# Shaping a minibinder against a leucine-rich repeat protein from grasses

The target is a leucine-rich repeat-containing N-terminal plant-type domain-containing protein from the grass family, Poaceae.

Target sequence: MAGTLNELILLNSGISSCIPPEIGKLDKLTVLDLSFNSIAGTLPDTIGNMRALEQLDVSHNMLAGEIPESICELPRLKNFTYSYNFFCGEPHRCLEVPRIDDRQNCIAGRPDQRSGEACIAFLHRPPVHCDAHGCIAPPNLPPPPPPVHAPPPPVY

The starting binder, 90 residues long: MKDFEKLLKVIIAASDKDISLFLDNGELFIYGKLSDEEFEKLAEKLKEVLSKAQPSGSSIKVKRINKYSEEEQKKAQEIIKEYREWKKKR

Co-folded model of the target and the binder:
Amino acid sequence: MAGTLNELILLNSGISSCIPPEIGKLDKLTVLDLSFNSIAGTLPDTIGNMRALEQLDVSHNMLAGEIPESICELPRLKNFTYSYNFFCGEPHRCLEVPRIDDRQNCIAGRPDQRSGEACIAFLHRPPVHCDAHGCIAPPNLPPPPPPVHAPPPPVY
Amino acid sequence: MKDFEKLLKVIIAASDKDISLFLDNGELFIYGKLSDEEFEKLAEKLKEVLSKAQPSGSSIKVKRINKYSEEEQKKAQEIIKEYREWKKKR
């Protein structure tokens, strides 16, 4: 039961591809943080298989599409951060997660979203289609800028 | 890119160990219960995959948080504590 990978933090690591669906095989993980990268494509619905997850952070990337409802149904998920992306669909189930951060996306009806101009500009980019083996082509646009007071990398 | 897929395959293969991986800004910390042989094998695989994913001229430094130096363990645990405190404030 014990003795499995608990935390995977790939913060600010230059990742510019899509999230492979195989991420869902890490079903004992309690923390997954892929924030502050240039990850594109959609969130794979296989993350909904990661039933031990308590914290999921994919913020500050170039993710798009609809958040899979299966992720927001995860039984132990307490903190889901997906701010500063280009998501356009958010199942209402996600609003039931104890703590979410959905700011600065393209989600109709939610407060503190990107401007309509920014969302339209993103949609006019060549689409990124991620297959099971990764991205076909990275987006041409730079990643969304961090907030003015983005966290600094940890000092070691 | 294929290198993230390759990275994930290495991580999945190590996922039966009681460890955590913390990669930030070109430095990879591995902590938890690993033998020296297991650490060296994992670090070599991760260095290879991560170096190909880095910008030109960058290399990955891999550090074992549970190294025998008490000073290094203290410093690494403080970095992880700072990360966790920062996450609570978001």

The site centres on the target's strand from Glu7 to Leu11, the loops around it and a nearby helix containing Glu22 and Ile23. All structures and binding outcomes here are computed, and none has been checked by experiment. Each variant mutates the binder and is compared with the parent sequence, the best design up to that point.

## Variant 1

This variant has asparagine in place of Leu8 and of Tyr83, valine in place of Ser20, and tyrosine in place of Lys75. Predicted affinity is far lower, and the model cannot place the binder reliably. In the parent, Leu8 rests on target Pro20, Glu22 and Ile23, while Tyr83 covers target Ile9 and Leu11 and hydrogen-bonds to Asp33. Small, polar asparagines probably serve both patches poorly, though no mutation is tested alone.

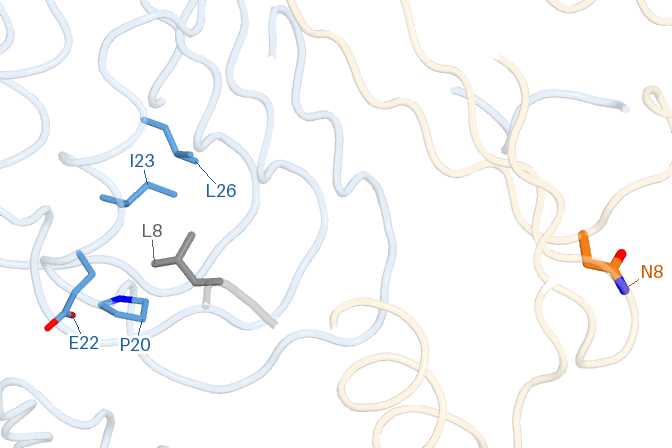
Asparagine in place of Leu8, laid onto the parent's pose near target Pro20, Glu22, Ile23 and Leu26, with the old side chain gray, the new one orange and target residues blue. Throughout, dashed lines are the polar contacts of just the one model drawn; the text goes by what most predictions agree on, which may be fewer bonds.

## Variant 2

Alanine goes in place of Ile11, glutamine of Phe22, aspartate of Arg84 and leucine of Lys87. The result is much less likely to bind, by the model, and has no dependable pose. The parent's Arg84 forms a salt bridge with target Glu7, and its Lys87 with target Asp33 and Asp57. Removing these positive charges, and adding a negative one, plausibly hurts, as may weaker hydrophobic packing at 11 and 22.

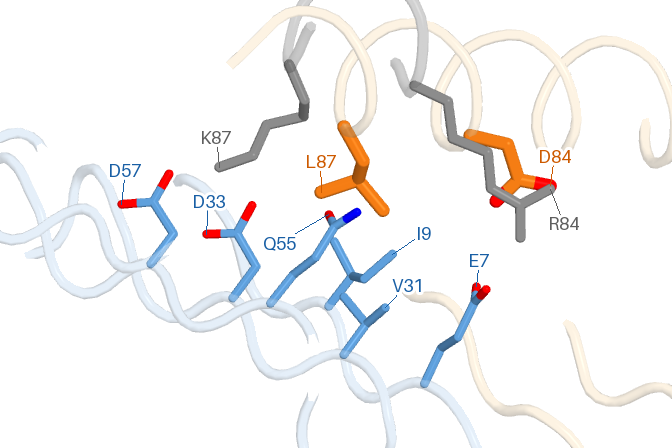
Leucine in place of Lys87 and aspartate in place of Arg84, with target Glu7, Asp33 and Asp57.

## Variant 3

Here phenylalanine stands in place of Leu7, alanine of Leu8, methionine of Ile11 and leucine of Phe22. The variant is predicted to bind far more weakly, with no settled arrangement. All the replacements are nonpolar, so shape may be the issue: alanine cannot fill Leu8's space, and methionine may fit target Leu8 and Leu26 less snugly than Ile11 does.

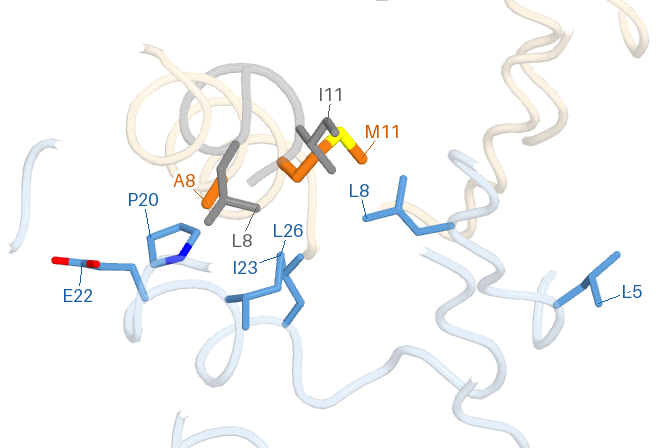
Alanine in place of Leu8 and methionine in place of Ile11, with target Leu8, Pro20, Ile23 and Leu26.

## Variant 4

With aspartate in place of Ser15, isoleucine of Phe22, tyrosine of Leu23 and valine of Ile79, predicted affinity is lower. The binder's first strand still pairs with target Ile9 and Leu11, but Tyr23 lacks the backbone hydrogen bond to target Ser13. Asp15 touches target Leu26 while losing its backbone link to target Leu5. Either lost bond could contribute.

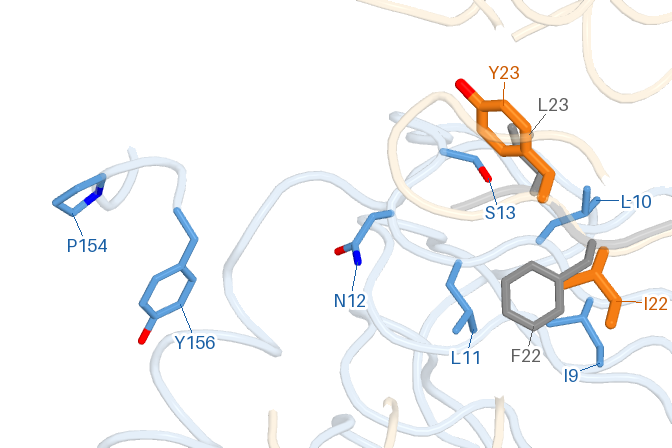
Tyrosine in place of Leu23 and isoleucine in place of Phe22, beside target Ile9 through Ser13.

## Variant 5

Valine in place of Ile19 leaves predicted affinity about level, so the parent stays. The shorter side chain no longer reaches target Leu5, yet the backbone bond to target Asn6 survives. That bit of packing appears dispensable.

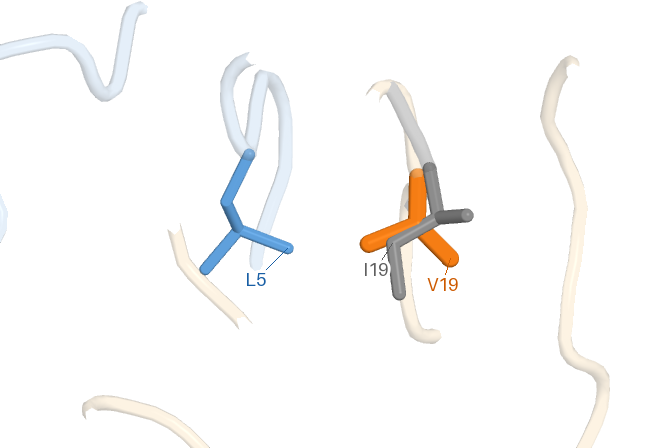
Valine in place of Ile19, near target Leu5.

## Variant 6

This variant carries aspartate in place of Glu5, tryptophan of Tyr31 and glutamate of Lys89. It is about as likely to bind, by the model, and is not adopted. Trp31 trades a hydrogen bond to target Glu7 for packing against target Leu5, and Asp5 only grazes target Pro20. Binder residues 15 and 17 lose backbone bonds to target Leu5 while Ser20 gains bonds nearby, so the changes may cancel.

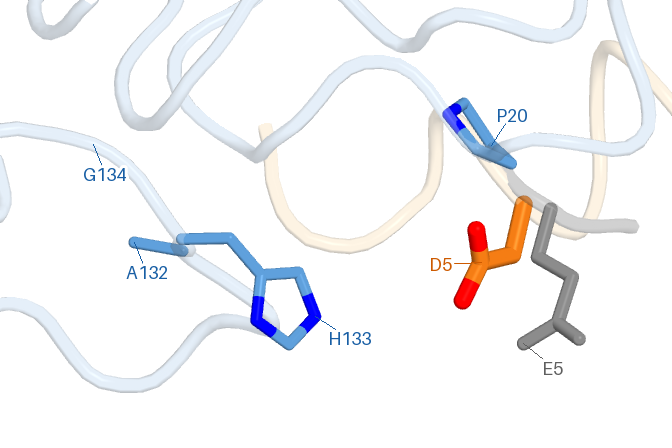
Aspartate in place of Glu5, with target Pro20 and His133.

## Variant 7

Tyrosine in place of Phe4, leucine of Ile19 and proline of Asn25 give much weaker predicted binding, and no trustworthy pose emerges. The parent's Phe4 sits among target Ile15, Ile19, Pro20 and Leu34, an oily pocket where a hydroxyl could be costly. Proline, lacking an amide hydrogen, might also disturb the backbone pairing with target Asn12.

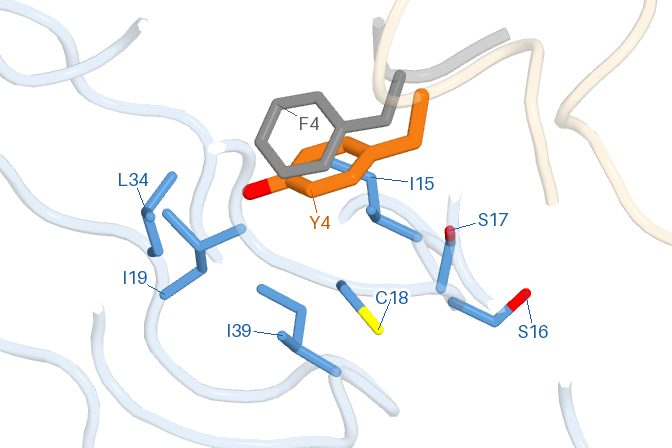
Tyrosine in place of Phe4, among target Ile15, Ile19 and Leu34.

## Variant 8

The mutations are glutamine in place of Glu5, tyrosine of Phe22, glutamate of Leu23 and aspartate of Glu27. The model makes this variant less likely to bind. Tyr22 adds a hydrogen bond to target Glu7, but Glu23 gives up packing on target Leu10 and Ser13 and bonds to Leu11 and Ser13. A carboxylate seems a poor match for that partly nonpolar spot.

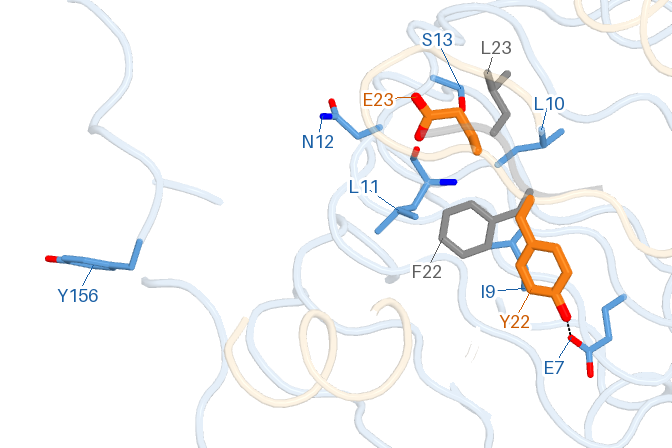
Glutamate in place of Leu23 and tyrosine in place of Phe22, with target Glu7, Ile9, Leu10 and Ser13.

## Variant 9

Asparagine comes in place of Leu7, tyrosine of Leu23 and serine of Asp24. Predicted affinity falls steeply, and the binder's placement becomes uncertain. Tyr23 still docks in variant 4, which casts suspicion on the other mutations or the combination. Asp24 contacts target Leu11 and Tyr156 in the parent, while Leu7 hardly meets the target and may instead support the binder's fold.

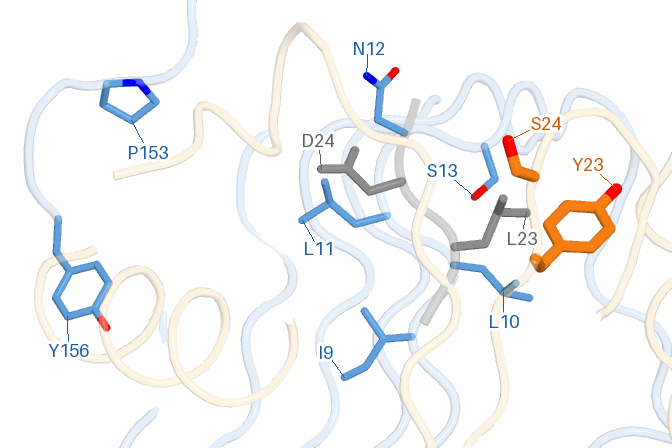
Tyrosine in place of Leu23 and serine in place of Asp24, with target Leu10, Leu11, Ser13 and Tyr156.

## Variant 10

With isoleucine in place of Lys17 and histidine of Tyr31, the binder is predicted to bind far more weakly. Ile17 keeps a backbone bond to target Leu5 but loses the one to Gly3. Both His31 and Ser20 lack their former bonds to target Glu7, suggesting that this end of the strand pairing loosens.

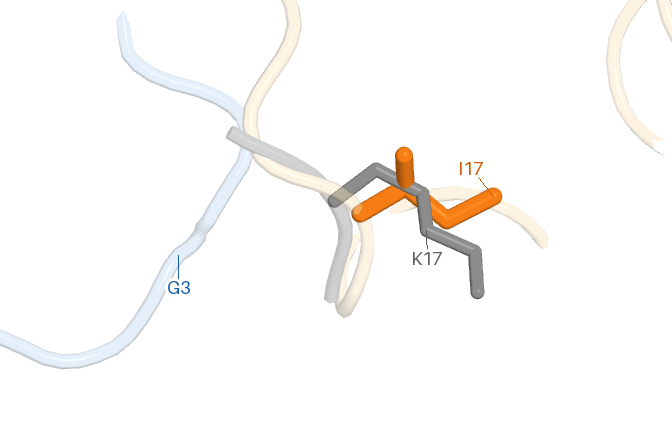
Isoleucine in place of Lys17, near target Gly3.

## Variant 11

Asparagine in place of Ser20 and histidine in place of Leu23 raise predicted affinity, and this variant becomes the parent. Asn20 still bonds to the backbone of target Glu7. His23 retains the packing on target Leu10 and Ser13, and its side chain hydrogen-bonds to Ser13 and the Leu11 backbone. A compact polar ring may suit this spot better than tyrosine or glutamate, although Asn20 could share the credit.

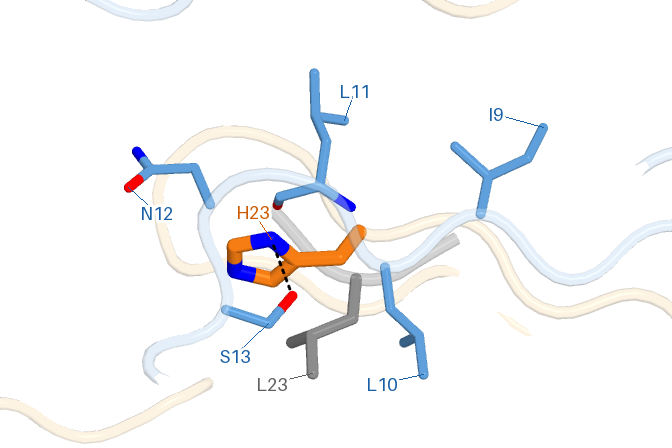
Histidine in place of Leu23, beside target Leu10, Leu11 and Ser13.

## Variant 12

Proline in place of Lys67 makes the binder more likely to bind, by the model, and is carried forward. Neither residue holds a lasting target contact here, though binder Glu82 now meets target Tyr156. Proline may stiffen its loop, but the contacts do not establish a cause.

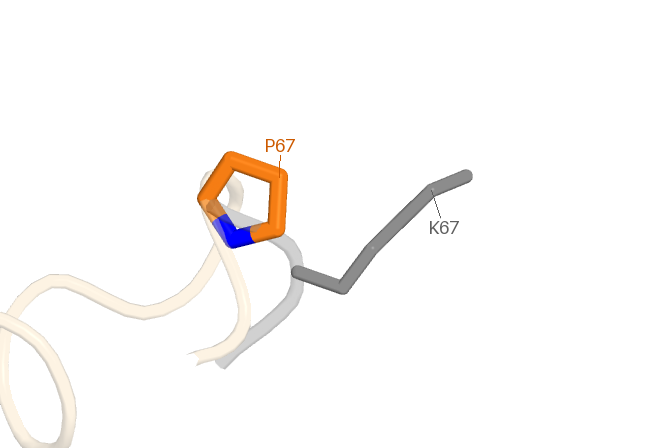
Proline in place of Lys67, with no target residue close enough to be drawn.

## Variant 13

This variant has lysine in place of Ser15, leucine of Lys17, aspartate of Asn25 and methionine of Ala53. It is predicted to bind more tightly and becomes the parent. The pose shifts, restoring backbone bonds that the previous parent lacks: Lys15 and Leu17 to target Leu5, and Asp25 to target Asn12. Lys15 also reaches target Lys25 and Leu26, and Met53 covers target Ile15. Together these seem to outweigh binder Met1's lost contacts around target Ile15.

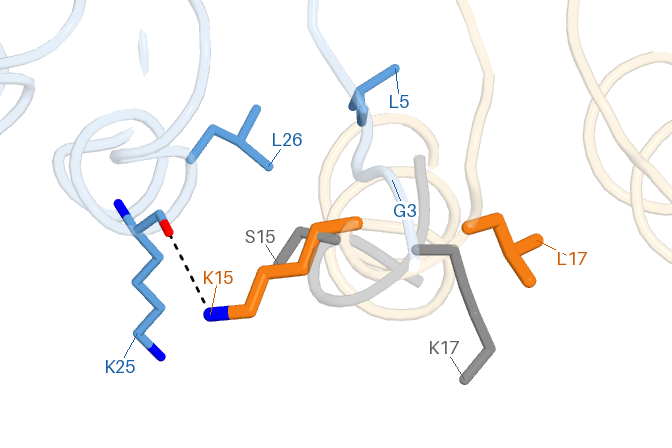
Lysine in place of Ser15 and leucine in place of Lys17, with target Gly3, Leu5, Lys25 and Leu26.

## Variant 14

Threonine goes in place of Lys2, proline of Asp18 and glutamine of Arg90. Predicted affinity is higher, and all three mutations are kept. Thr2 gains contact with target Ser17, binder Phe4 reaches target Cys18, and Pro18 stays against target Gly3, perhaps steadying its loop. Gln90 still lies on target Phe36 but forfeits the salt bridge to Asp57 and the bond to Ser59, so these appear nonessential.

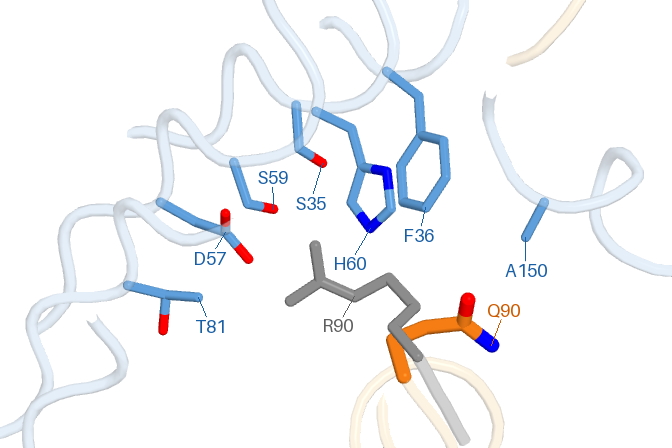
Glutamine in place of Arg90, with target Phe36, Asp57 and Ser59.

## Variant 15

Valine in place of both Leu17 and Asp24, with tyrosine in place of Phe29, gives weaker predicted binding. Val24 loses target Pro153, Tyr29 only brushes target Tyr156, and binder Lys15 and Trp86 lose some packing. Val17 keeps its backbone bond to target Leu5. Like isoleucine in variant 10, it branches close to the backbone, which may suit this loop poorly, though neither is tested alone.

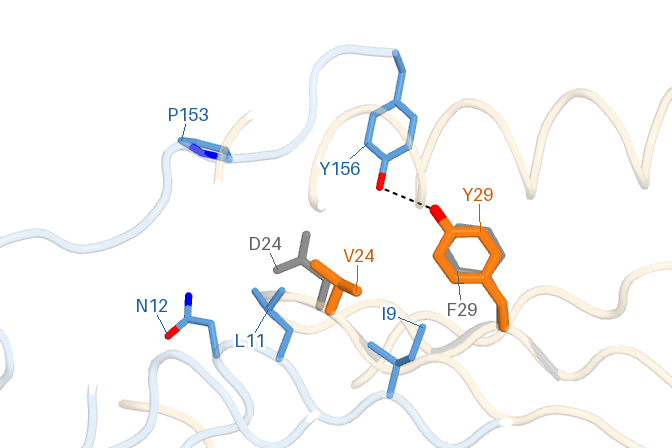
Valine in place of Asp24 and tyrosine in place of Phe29, with target Leu11, Pro153 and Tyr156.

## Variant 16

With leucine in place of Phe22 and asparagine of Asp24, predicted affinity is essentially unchanged, and the parent stands. They keep their packing on target Ile9 and Leu11, respectively, while releasing target Tyr156 and Pro153. This tolerance suggests that Leu22 is not the main problem in variant 3.

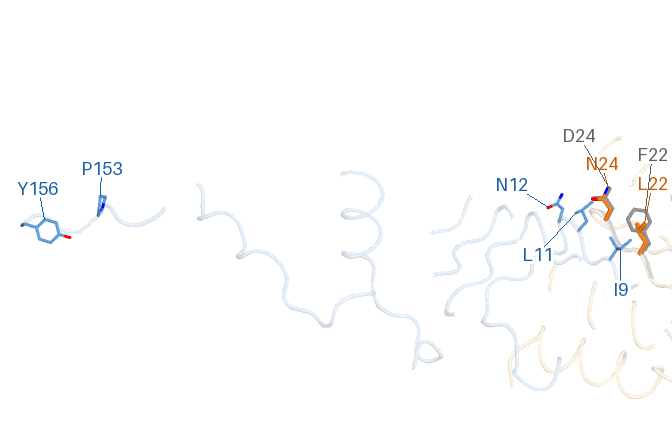
Leucine in place of Phe22 and asparagine in place of Asp24, with target Ile9, Leu11, Pro153 and Tyr156.

## Variant 17

Asparagine in place of Asp24 and serine in place of Glu44 leave the binder about equally likely to bind, by the model, and are not kept. Asn24 again rests on target Leu11, and position 44 stays clear of the target. A negative charge at 24 appears unnecessary.

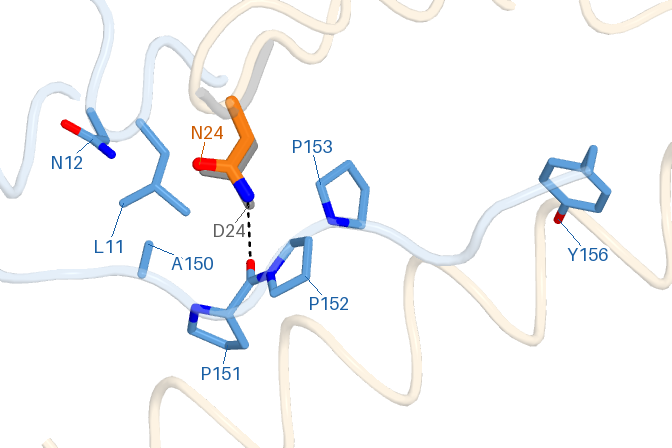
Asparagine in place of Asp24, with target Leu11, Asn12 and Pro153.

## What the target wants from a binder

The best design is variant 14, which accumulates the mutations of variants 11 through 14. It has a confidently modelled interface and is predicted to bind far more tightly than the starting binder.

Final sequence: MTDFEKLLKVIIAAKDLPINLFHDDGELFIYGKLSDEEFEKLAEKLKEVLSKMQPSGSSIKVKRINPYSEEEQKKAQEIIKEYREWKKKQ

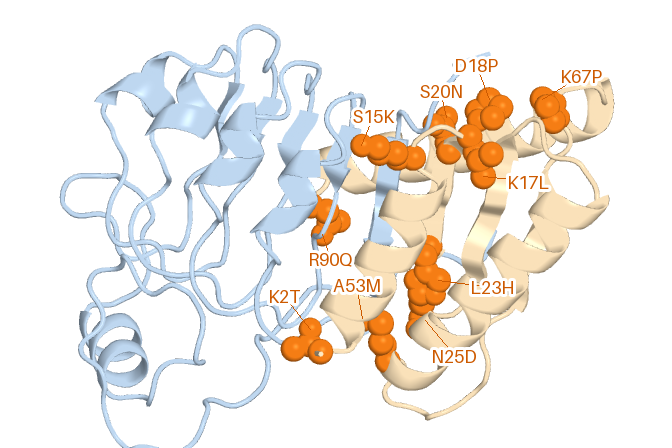
The final complex, with the target pale blue, the binder pale orange and side chains that differ from the start as orange spheres.

The predictions favor a binder strand, with its flanking loops, that pairs backbone to backbone along target Leu5 to Asn12. On the binder, they favor Asn20 together with His23, a hydrophobic residue at 22 over target Ile9, and aspartate or asparagine at 24. Lys15, Leu17, Asp25 and Met53 are favored as a group, as are Thr2, Pro18 and Gln90, while Pro67 helps on its own.

On either side of the strand, the predictions favor keeping binder Phe4, Leu8 and Ile11 on the target's hydrophobic patch, Tyr83 over target Ile9 and Leu11, and Lys87 against target Asp33 and Asp57. They argue against shrinking these anchors, making the nonpolar ones polar or removing that positive charge. They also disfavor tyrosine or glutamate at binder position 23 and valine or isoleucine at 17. These warnings come from combined mutations, so each remains an inference.